User: The target is a DUF4440 domain-containing protein from Bacteroidota.

Target sequence: MKKLLIATFLLCASLQVNAQEKYMKNVAETEAVSKNVMQLFTKGDISESFDLITPYWPLPYNEIEALEEKTLKYVNIIEQRFGKSIGFLRVKRETIKDIAIRETYIIRHKFHAMRVIFTYYKSDEGWLINSFKWDDSFTDEFKED

Starting minibinder: MTDQEAKELIDRQSMGVIIPVDEAFEEAKEYMRENPGKDDREAIIEFLDIYEDKRFKEAFGYR

Predicted structure:
Amino acid sequence: MKKLLIATFLLCASLQVNAQEKYMKNVAETEAVSKNVMQLFTKGDISESFDLITPYWPLPYNEIEALEEKTLKYVNIIEQRFGKSIGFLRVKRETIKDIAIRETYIIRHKFHAMRVIFTYYKSDEGWLINSFKWDDSFTDEFKED
Amino acid sequence: MTDQEAKELIDRQSMGVIIPVDEAFEEAKEYMRENPGKDDREAIIEFLDIYEDKRFKEAFGYR
Repeated sequence: MKKLLIATFLLCASLQVNAQEKYMKNVAETEAVSKNVMQLFTKGDISESFDLITPYWPLPYNEIEALEEKTLKYVNIIEQRFGKSIGFLRVKRETIKDIAIRETYIIRHKFHAMRVIFTYYKSDEGWLINSFKWDDSFTDEFKED
Repeated sequence: MTDQEAKELIDRQSMGVIIPVDEAFEEAKEYMRENPGKDDREAIIEFLDIYEDKRFKEAFGYR
């Protein structure tokens, strides 16, 4: 009994809870997720944006929570300095055959622009989020090759 | 946690400003050494919050 309880406690303390619960069924669903996330993200609905992508993202919850907290803080600073967003557009879509998709978006603010990049990967069971990132390096999109 | 896994975590956690992963990893190792009782992933995430906050303020917080 006591040895079993100790072993159970140590095992639970070492477990990481993966956020991924489901798959996107096809390419159309990946495009819907990107569009819906961009609509929420651009409106400043950051928590809702992360809630939408989290079930498809095979990372521990604490990693995703850290990204969300960071994003909430930084978007607030960006909006204070450069104004609220005034829209977004997709500027690039790339594929690796039929197994990976990368979509690049730009969010426009009054005095600055932000880049948002989604990467999707097709596993045997369906599509997953491989990466969701944003930064201020929108000028990298001037590069054609 | 391997060095490669730590660098991948640093890369995945990089948002807002571009992080030089190799330099950040060396600083993260020092942070982990200073916090030996903390889980490696939690220590790296905590370190990155401090590291990125400083760099973000430098890039966006002043005019």

Advisor: All structures, and all verdicts on whether binding rises, falls or holds, are computed rather than measured.

User: The first trial changes binder glutamine 13 to methionine. The glutamine touches target Leu67 and hydrogen-bonds to Glu63's backbone. Would you expect a looser hold?

Advisor: No, the predicted hold tightens, making this the parent. Methionine rests against both target residues, probably suiting Leu67's nonpolar surface better.

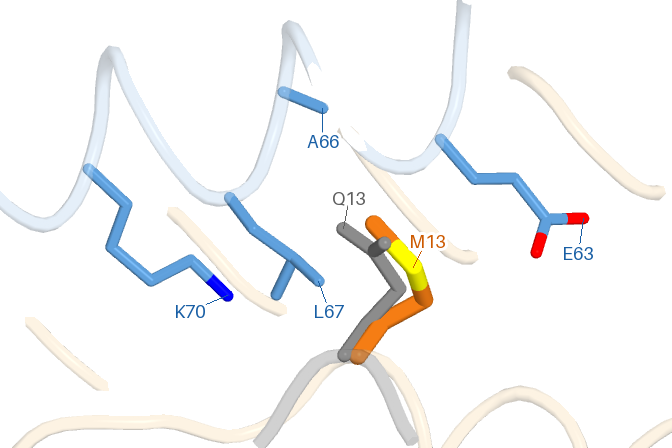
Glutamine 13 (gray) to methionine (orange), with target Glu63, Ala66, Leu67 and Lys70 in blue. Only one of the repeated predictions is pictured each time, with dashes for its possible hydrogen bonds; the text counts only contacts that most of the models share.

User: Binder Glu52 forms a salt bridge with target Lys70. Does changing glutamate 52 to asparagine reduce affinity?

Advisor: No, predicted affinity increases, and this becomes the parent. Asparagine hydrogen-bonds to target Lys70 and also meets Tyr74, which may outweigh the lost charge pair.

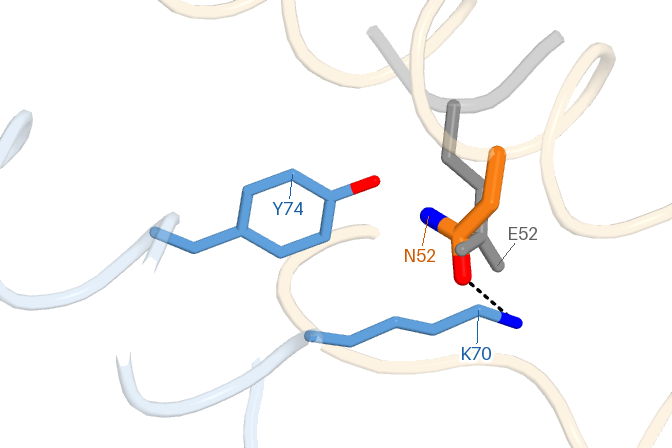
Glutamate 52 to asparagine, with target Lys70 and Tyr74.

User: Binder Asp11's backbone bonds to target Lys133, while Ala59 grazes target Asp136. With aspartate 11 to serine and alanine 59 to leucine, does it bind less well?

Advisor: Yes, far less well in the prediction. Serine adds a hydrogen bond to target Lys133, but leucine finds no lasting partner. Binder Met13 and Ser14 lose backbone bonds, a possible cost of either change.

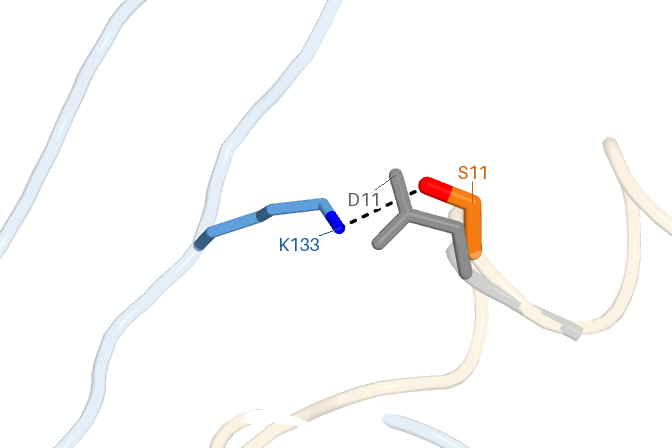
Aspartate 11 to serine, with target Lys133.

User: Binder Met15 lies against target Leu67, Phe132, Lys133 and Trp134. Would methionine 15 to valine help or hurt?

Advisor: Neither, really, as modelled, so the parent stays. Valine keeps target Trp134 and picks up Tyr74, perhaps offsetting its shorter reach.

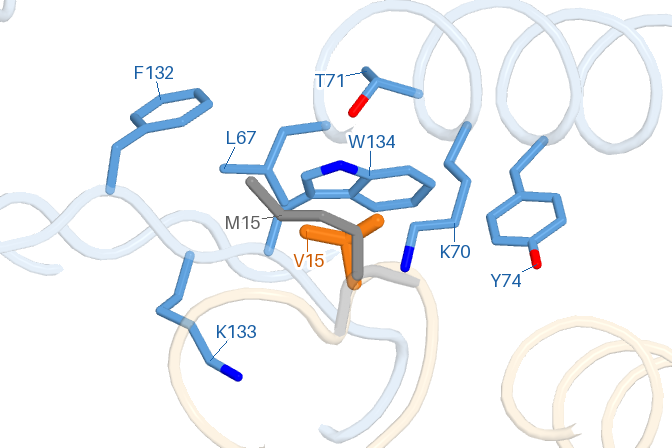
Methionine 15 to valine, with target Leu67, Tyr74 and Trp134.

User: Binder Ile45 just brushes target Glu63. Is the isoleucine 45 to phenylalanine variant a poorer binder?

Advisor: Yes, it is predicted to be much poorer. The ring only skims target Asn62 and Glu63, while binder Met13 and Ser14 lose hydrogen bonds. Its bulk may unsettle this parent's fit.

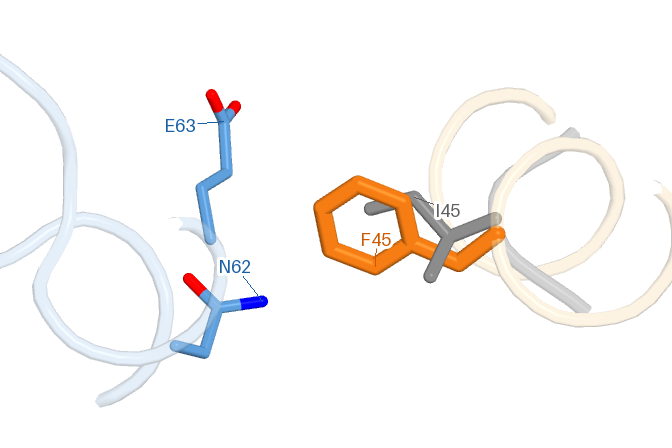
Isoleucine 45 to phenylalanine, with target Asn62 and Glu63.

User: Binder Arg12 pairs with target Glu63, while Phe56 and Phe60 together cover target Tyr74, Ile77, Ile78 and Phe82. True or false: arginine 12 to valine, phenylalanine 56 to glutamine and phenylalanine 60 to methionine weaken binding.

Advisor: True, predicted binding is far weaker, and the binder cannot be placed reliably. Removing both rings from a hydrophobic patch is a plausible cause, though no change is isolated.

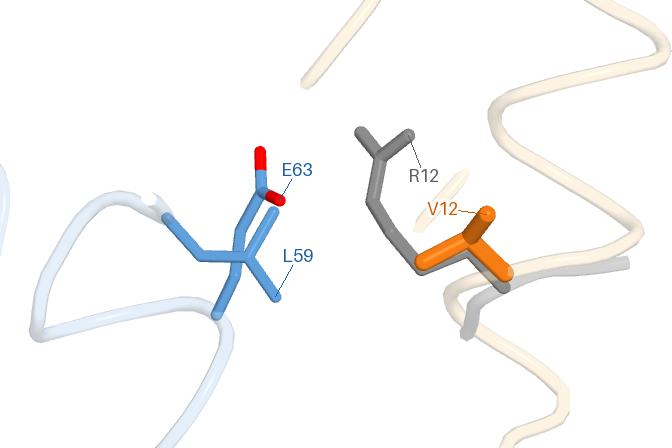
Arginine 12 to valine, overlaid on the parent's pose, with target Leu59 and Glu63.

User: Binder Ser14 bonds to target Lys133, Asp53 pairs with target Lys73, and Phe56 reaches target Ile78. Would you expect serine 14 to tryptophan, aspartate 53 to leucine and phenylalanine 56 to valine to loosen the hold?

Advisor: Yes, the modelled hold loosens greatly. Tryptophan keeps only the backbone bond, leucine touches target Lys73 without a salt bridge, and valine falls short of Ile78. Each loss may contribute.

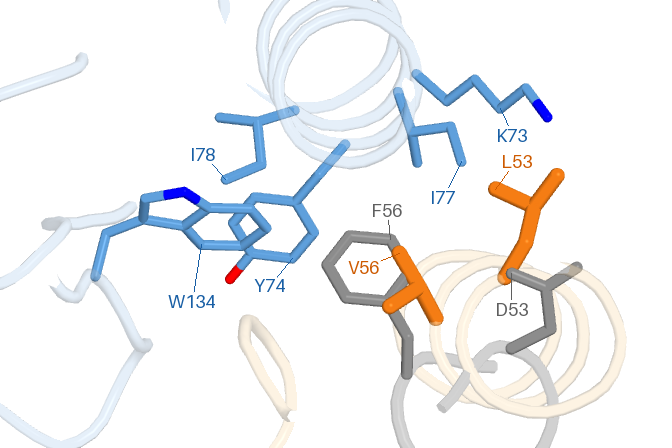
Phenylalanine 56 to valine and aspartate 53 to leucine, with target Lys73, Tyr74, Ile77 and Ile78.

User: Binder Met15 contacts target Trp134, Ala59 grazes target Asp136, and Tyr62 meets target Ile77. Do methionine 15 to valine, alanine 59 to histidine and tyrosine 62 to leucine reduce affinity?

Advisor: No, computed affinity rises, and all three carry forward. Valine touches target Leu67, Tyr74 and Trp134, histidine hydrogen-bonds to Asp136, and leucine makes little contact. Since valine alone is neutral, the histidine bond is a plausible but unproven explanation.

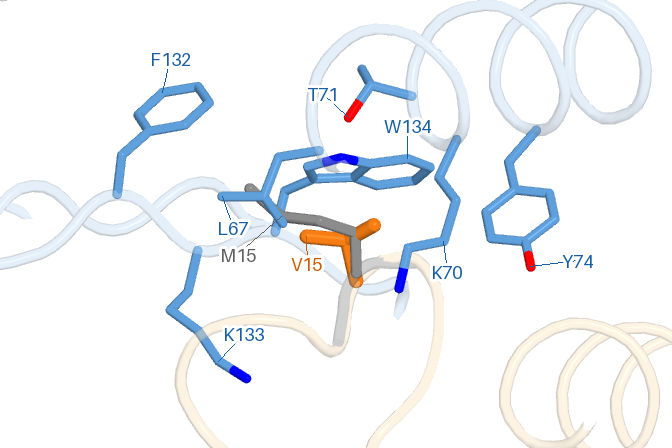
Methionine 15 to valine, with target Leu67, Tyr74 and Trp134.

User: Binder Phe56 and Phe60 cover the hydrophobic patch, and Leu62 skims target Ile77 and Arg81. With phenylalanine 56 to tyrosine, phenylalanine 60 to glycine and leucine 62 to lysine, does it bind less well?

Advisor: Yes, predicted binding drops sharply. Tyrosine preserves the ring's contacts, lysine has no stable partner, and glycine gives up target Phe82 and Asp136. That lost packing is the likeliest cause.

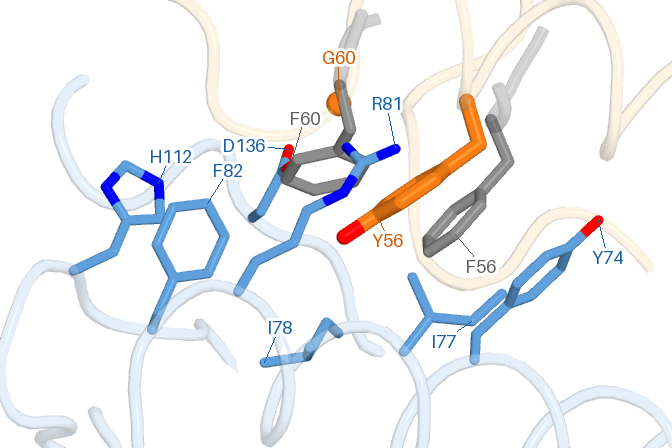
Phenylalanine 56 to tyrosine and phenylalanine 60 to glycine, with target Tyr74, Ile78, Phe82 and Asp136.

User: Binder Ile18 touches target Asp135 and Ser137, Asp53 pairs with target Lys73, and Phe60 meets target Phe82. Would isoleucine 18 to serine, aspartate 53 to isoleucine and phenylalanine 60 to asparagine help or hurt?

Advisor: They are predicted to hurt badly. Serine hydrogen-bonds to target Asp135 and Ser137, and asparagine to Asp136. These gains apparently cannot replace the larger side chains' packing and the aspartate's polar contacts.

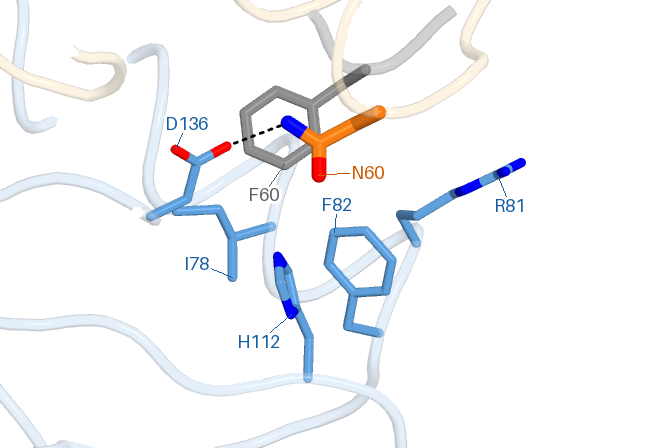
Phenylalanine 60 to asparagine, with target Arg81, Phe82 and Asp136.

User: Besides pairing with target Lys73, binder Asp53's side chain hydrogen-bonds to target Tyr74. Does aspartate 53 to valine alone give a poorer binder?

Advisor: Yes, a far poorer one by prediction. Valine retains packing and a backbone bond with target Tyr74 but loses both polar side-chain interactions. A branched, nonpolar residue probably suits this helical site poorly.

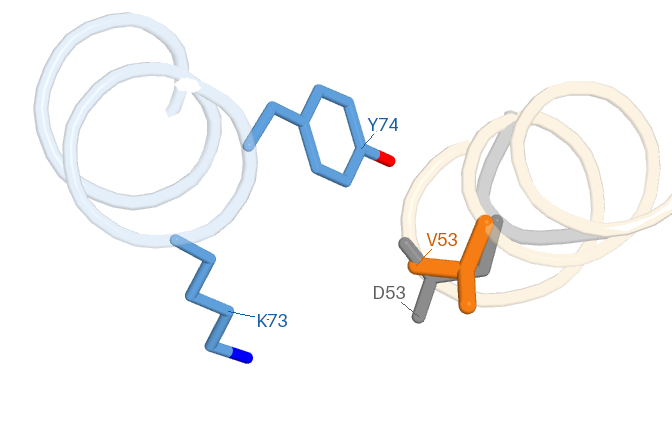
Aspartate 53 to valine, with target Lys73 and Tyr74.

User: Binder Glu8 has no lasting contact, while Met13 and Asn52 both bond to target Lys70. True or false: glutamate 8 to arginine, methionine 13 to leucine and asparagine 52 to phenylalanine weaken binding.

Advisor: True, computed binding is much weaker. Arginine finds no partner, leucine retains only target Glu63, and phenylalanine lies against Lys70 and Tyr74. Losing both bonds to Lys70 may matter.

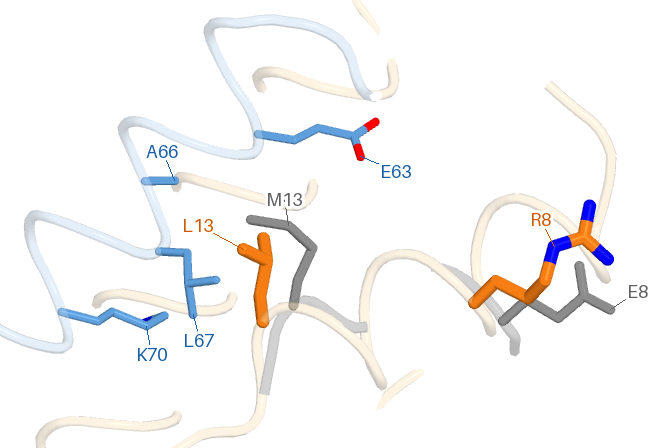
Methionine 13 to leucine and glutamate 8 to arginine, with target Glu63, Leu67 and Lys70.

User: Binder Gly16, in a loop, bonds backbone to backbone with target Trp134. Would you expect glycine 16 to serine to loosen the hold?

Advisor: Yes, the predicted hold loosens drastically, leaving no trustworthy bound arrangement. The loop probably needs glycine's small size or unusual backbone angles to approach the target's strand.

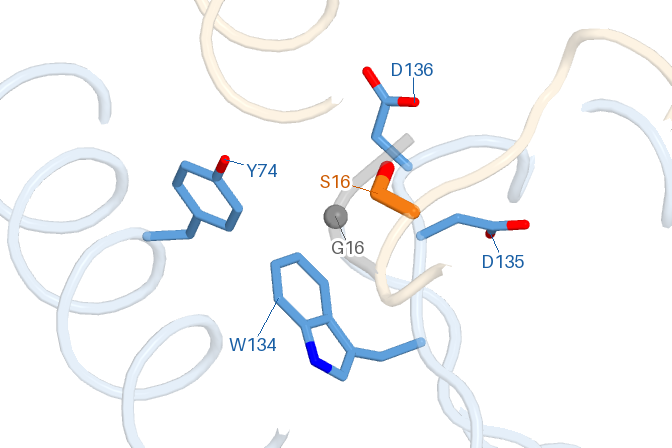
Glycine 16 to serine, with target Tyr74, Trp134, Asp135 and Asp136.

User: Do glycine 16 to lysine and aspartate 53 to methionine, replacing partners of target Trp134 and Lys73, reduce affinity?

Advisor: Yes, expected affinity falls steeply, and the placement is too uncertain to give contacts. Losing glycine may be enough, judging by the serine trial.

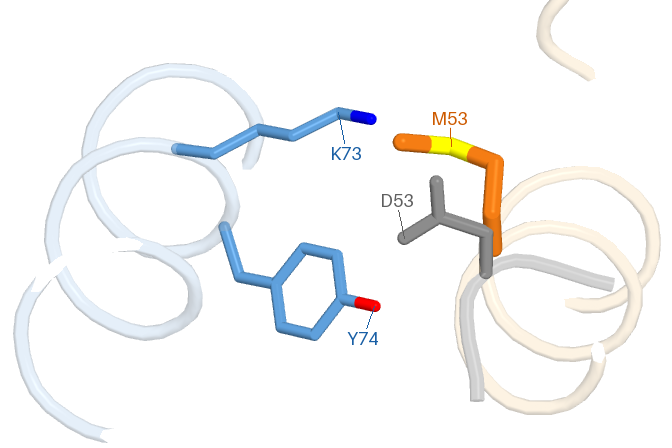
Aspartate 53 to methionine, overlaid on the parent's pose, with target Lys73 and Tyr74.

User: Binder Arg12 touches target Leu59 and pairs with Glu63, while binder Ser14's backbone bonds to target Lys133. With arginine 12 to leucine and serine 14 to threonine, does it bind less well?

Advisor: No, it is predicted to bind better and becomes the parent. Leucine settles against target Leu59 and Ser131, and threonine adds a hydrogen bond to Lys133. Either could compensate for the lost salt bridge.

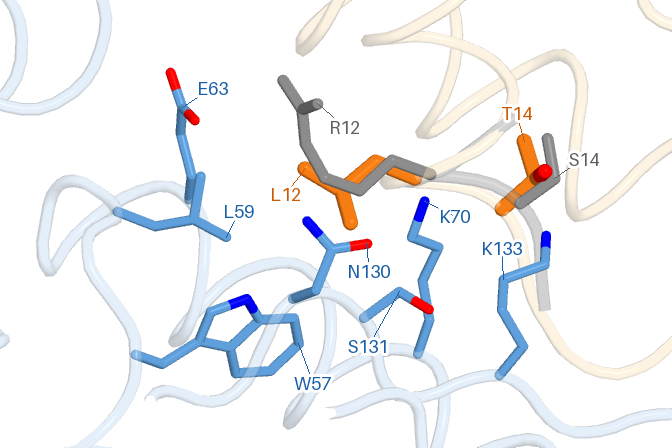
Arginine 12 to leucine and serine 14 to threonine, with target Leu59, Glu63, Ser131 and Lys133.

User: Binder Leu9 grazes target Glu63, Ile45 rests on it, and binder Ile18 touches target Asp135 and Ser137. Would leucine 9 to tyrosine, isoleucine 18 to lysine and isoleucine 45 to phenylalanine help or hurt?

Advisor: They help in the prediction, giving a new parent. Tyrosine hydrogen-bonds to target Glu63, lysine forms a salt bridge with Asp140, and phenylalanine meets Glu63 and Ala66. That ring is harmful alone in an earlier parent, so its fit seems to depend on its surroundings.

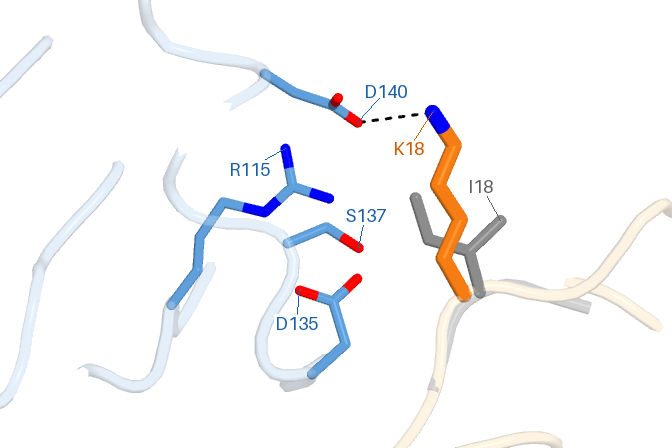
Isoleucine 18 to lysine, with target Asp135, Ser137 and Asp140.

User: Binder Phe45 contacts target Glu63 and Ala66, Asp53 pairs with target Lys73, and His59 bonds to target Asp136. Do phenylalanine 45 to tyrosine, aspartate 53 to methionine and histidine 59 to tyrosine give a poorer binder?

Advisor: Yes, much poorer as modelled. Tyr45 keeps only target Ala66, Met53 touches target Lys73, Tyr74 and Ile77, and Tyr59 meets target His112 and Asp136. The added packing apparently cannot replace the lost polar interactions.

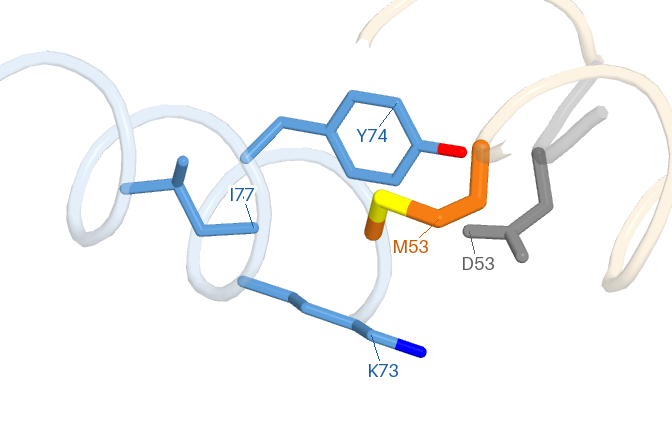
Aspartate 53 to methionine, with target Lys73, Tyr74 and Ile77.

User: True or false: aspartate 53 to asparagine, removing the charge paired with target Lys73, weakens binding.

Advisor: False; predicted binding barely shifts, and the parent stays. Asparagine trades the salt bridge for an extra hydrogen bond and packing with target Tyr74, suggesting that a small polar side chain matters more than charge.

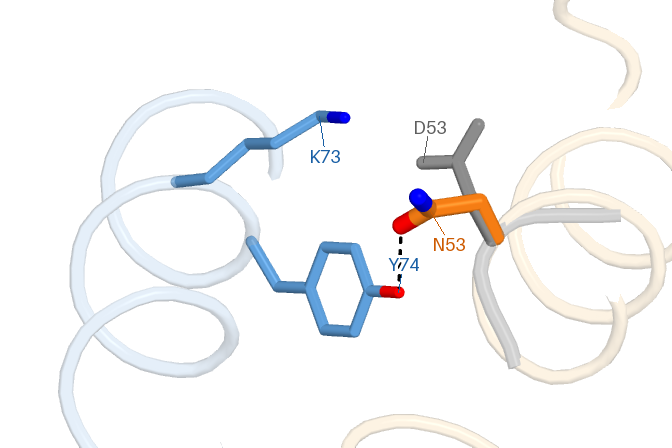
Aspartate 53 to asparagine, with target Lys73 and Tyr74.

User: Binder Gly16, Arg41 and His59 engage target Trp134, Glu63 and Asp136, respectively. Would you expect glycine 16 to asparagine, arginine 41 to serine and histidine 59 to tyrosine to loosen the hold?

Advisor: Yes, the computed hold is far looser, with no dependable placement. Every glycine replacement tried shares this result, though the other changes may contribute.

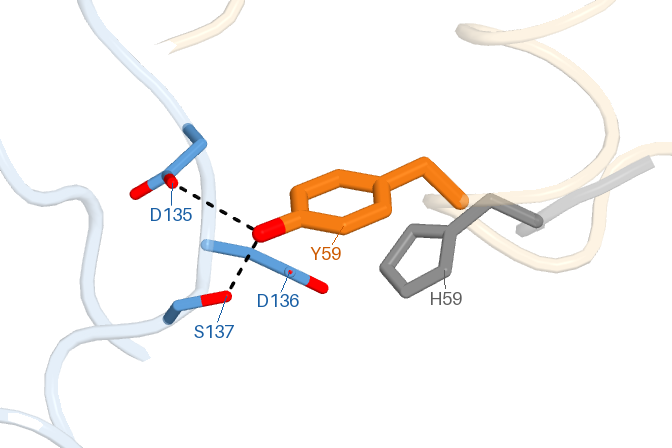
Histidine 59 to tyrosine, with target Asp135, Asp136 and Ser137.

User: Which design is best overall, and what does this target want?

Advisor: The parent that introduces Tyr9, Lys18 and Phe45 is best, with far better predicted binding than the start. It also carries Leu12, Met13, Thr14, Val15, Asn52, His59 and Leu62.

Final sequence: MTDQEAKEYIDLMTVGVKIPVDEAFEEAKEYMRENPGKDDREAIFEFLDIYNDKRFKEHFGLR

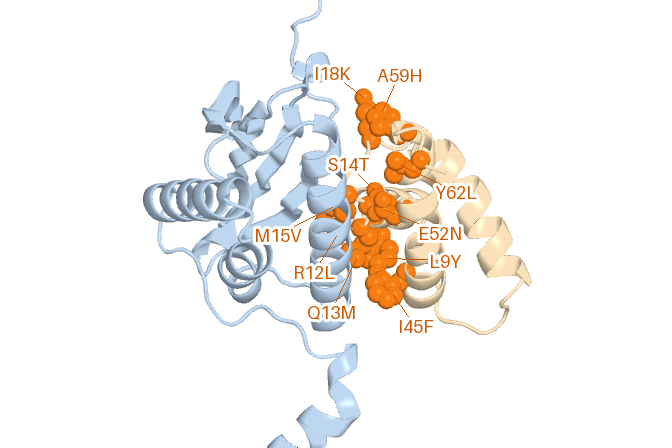
The final complex, with the target pale blue, the binder pale orange and side chains that differ from the start as orange spheres.

The predictions favor glycine at binder position 16, against target Trp134, and nonpolar side chains at 12, 13 and 15, covering target Leu59, Leu67 and Trp134. They favor small polar residues at 52 and 53, facing target Lys70, Lys73 and Tyr74. Phenylalanines at 56 and 60 appear to suit the hydrophobic patch, and Tyr9, Lys18 and His59 offer partners to the target's acidic residues, although that evidence comes only from combined changes.

The predictions argue against any side chain at binder position 16, a nonpolar residue at 53, and probably shrinking the rings at 56 and 60. Phenylalanine at 45 is favored only alongside other changes.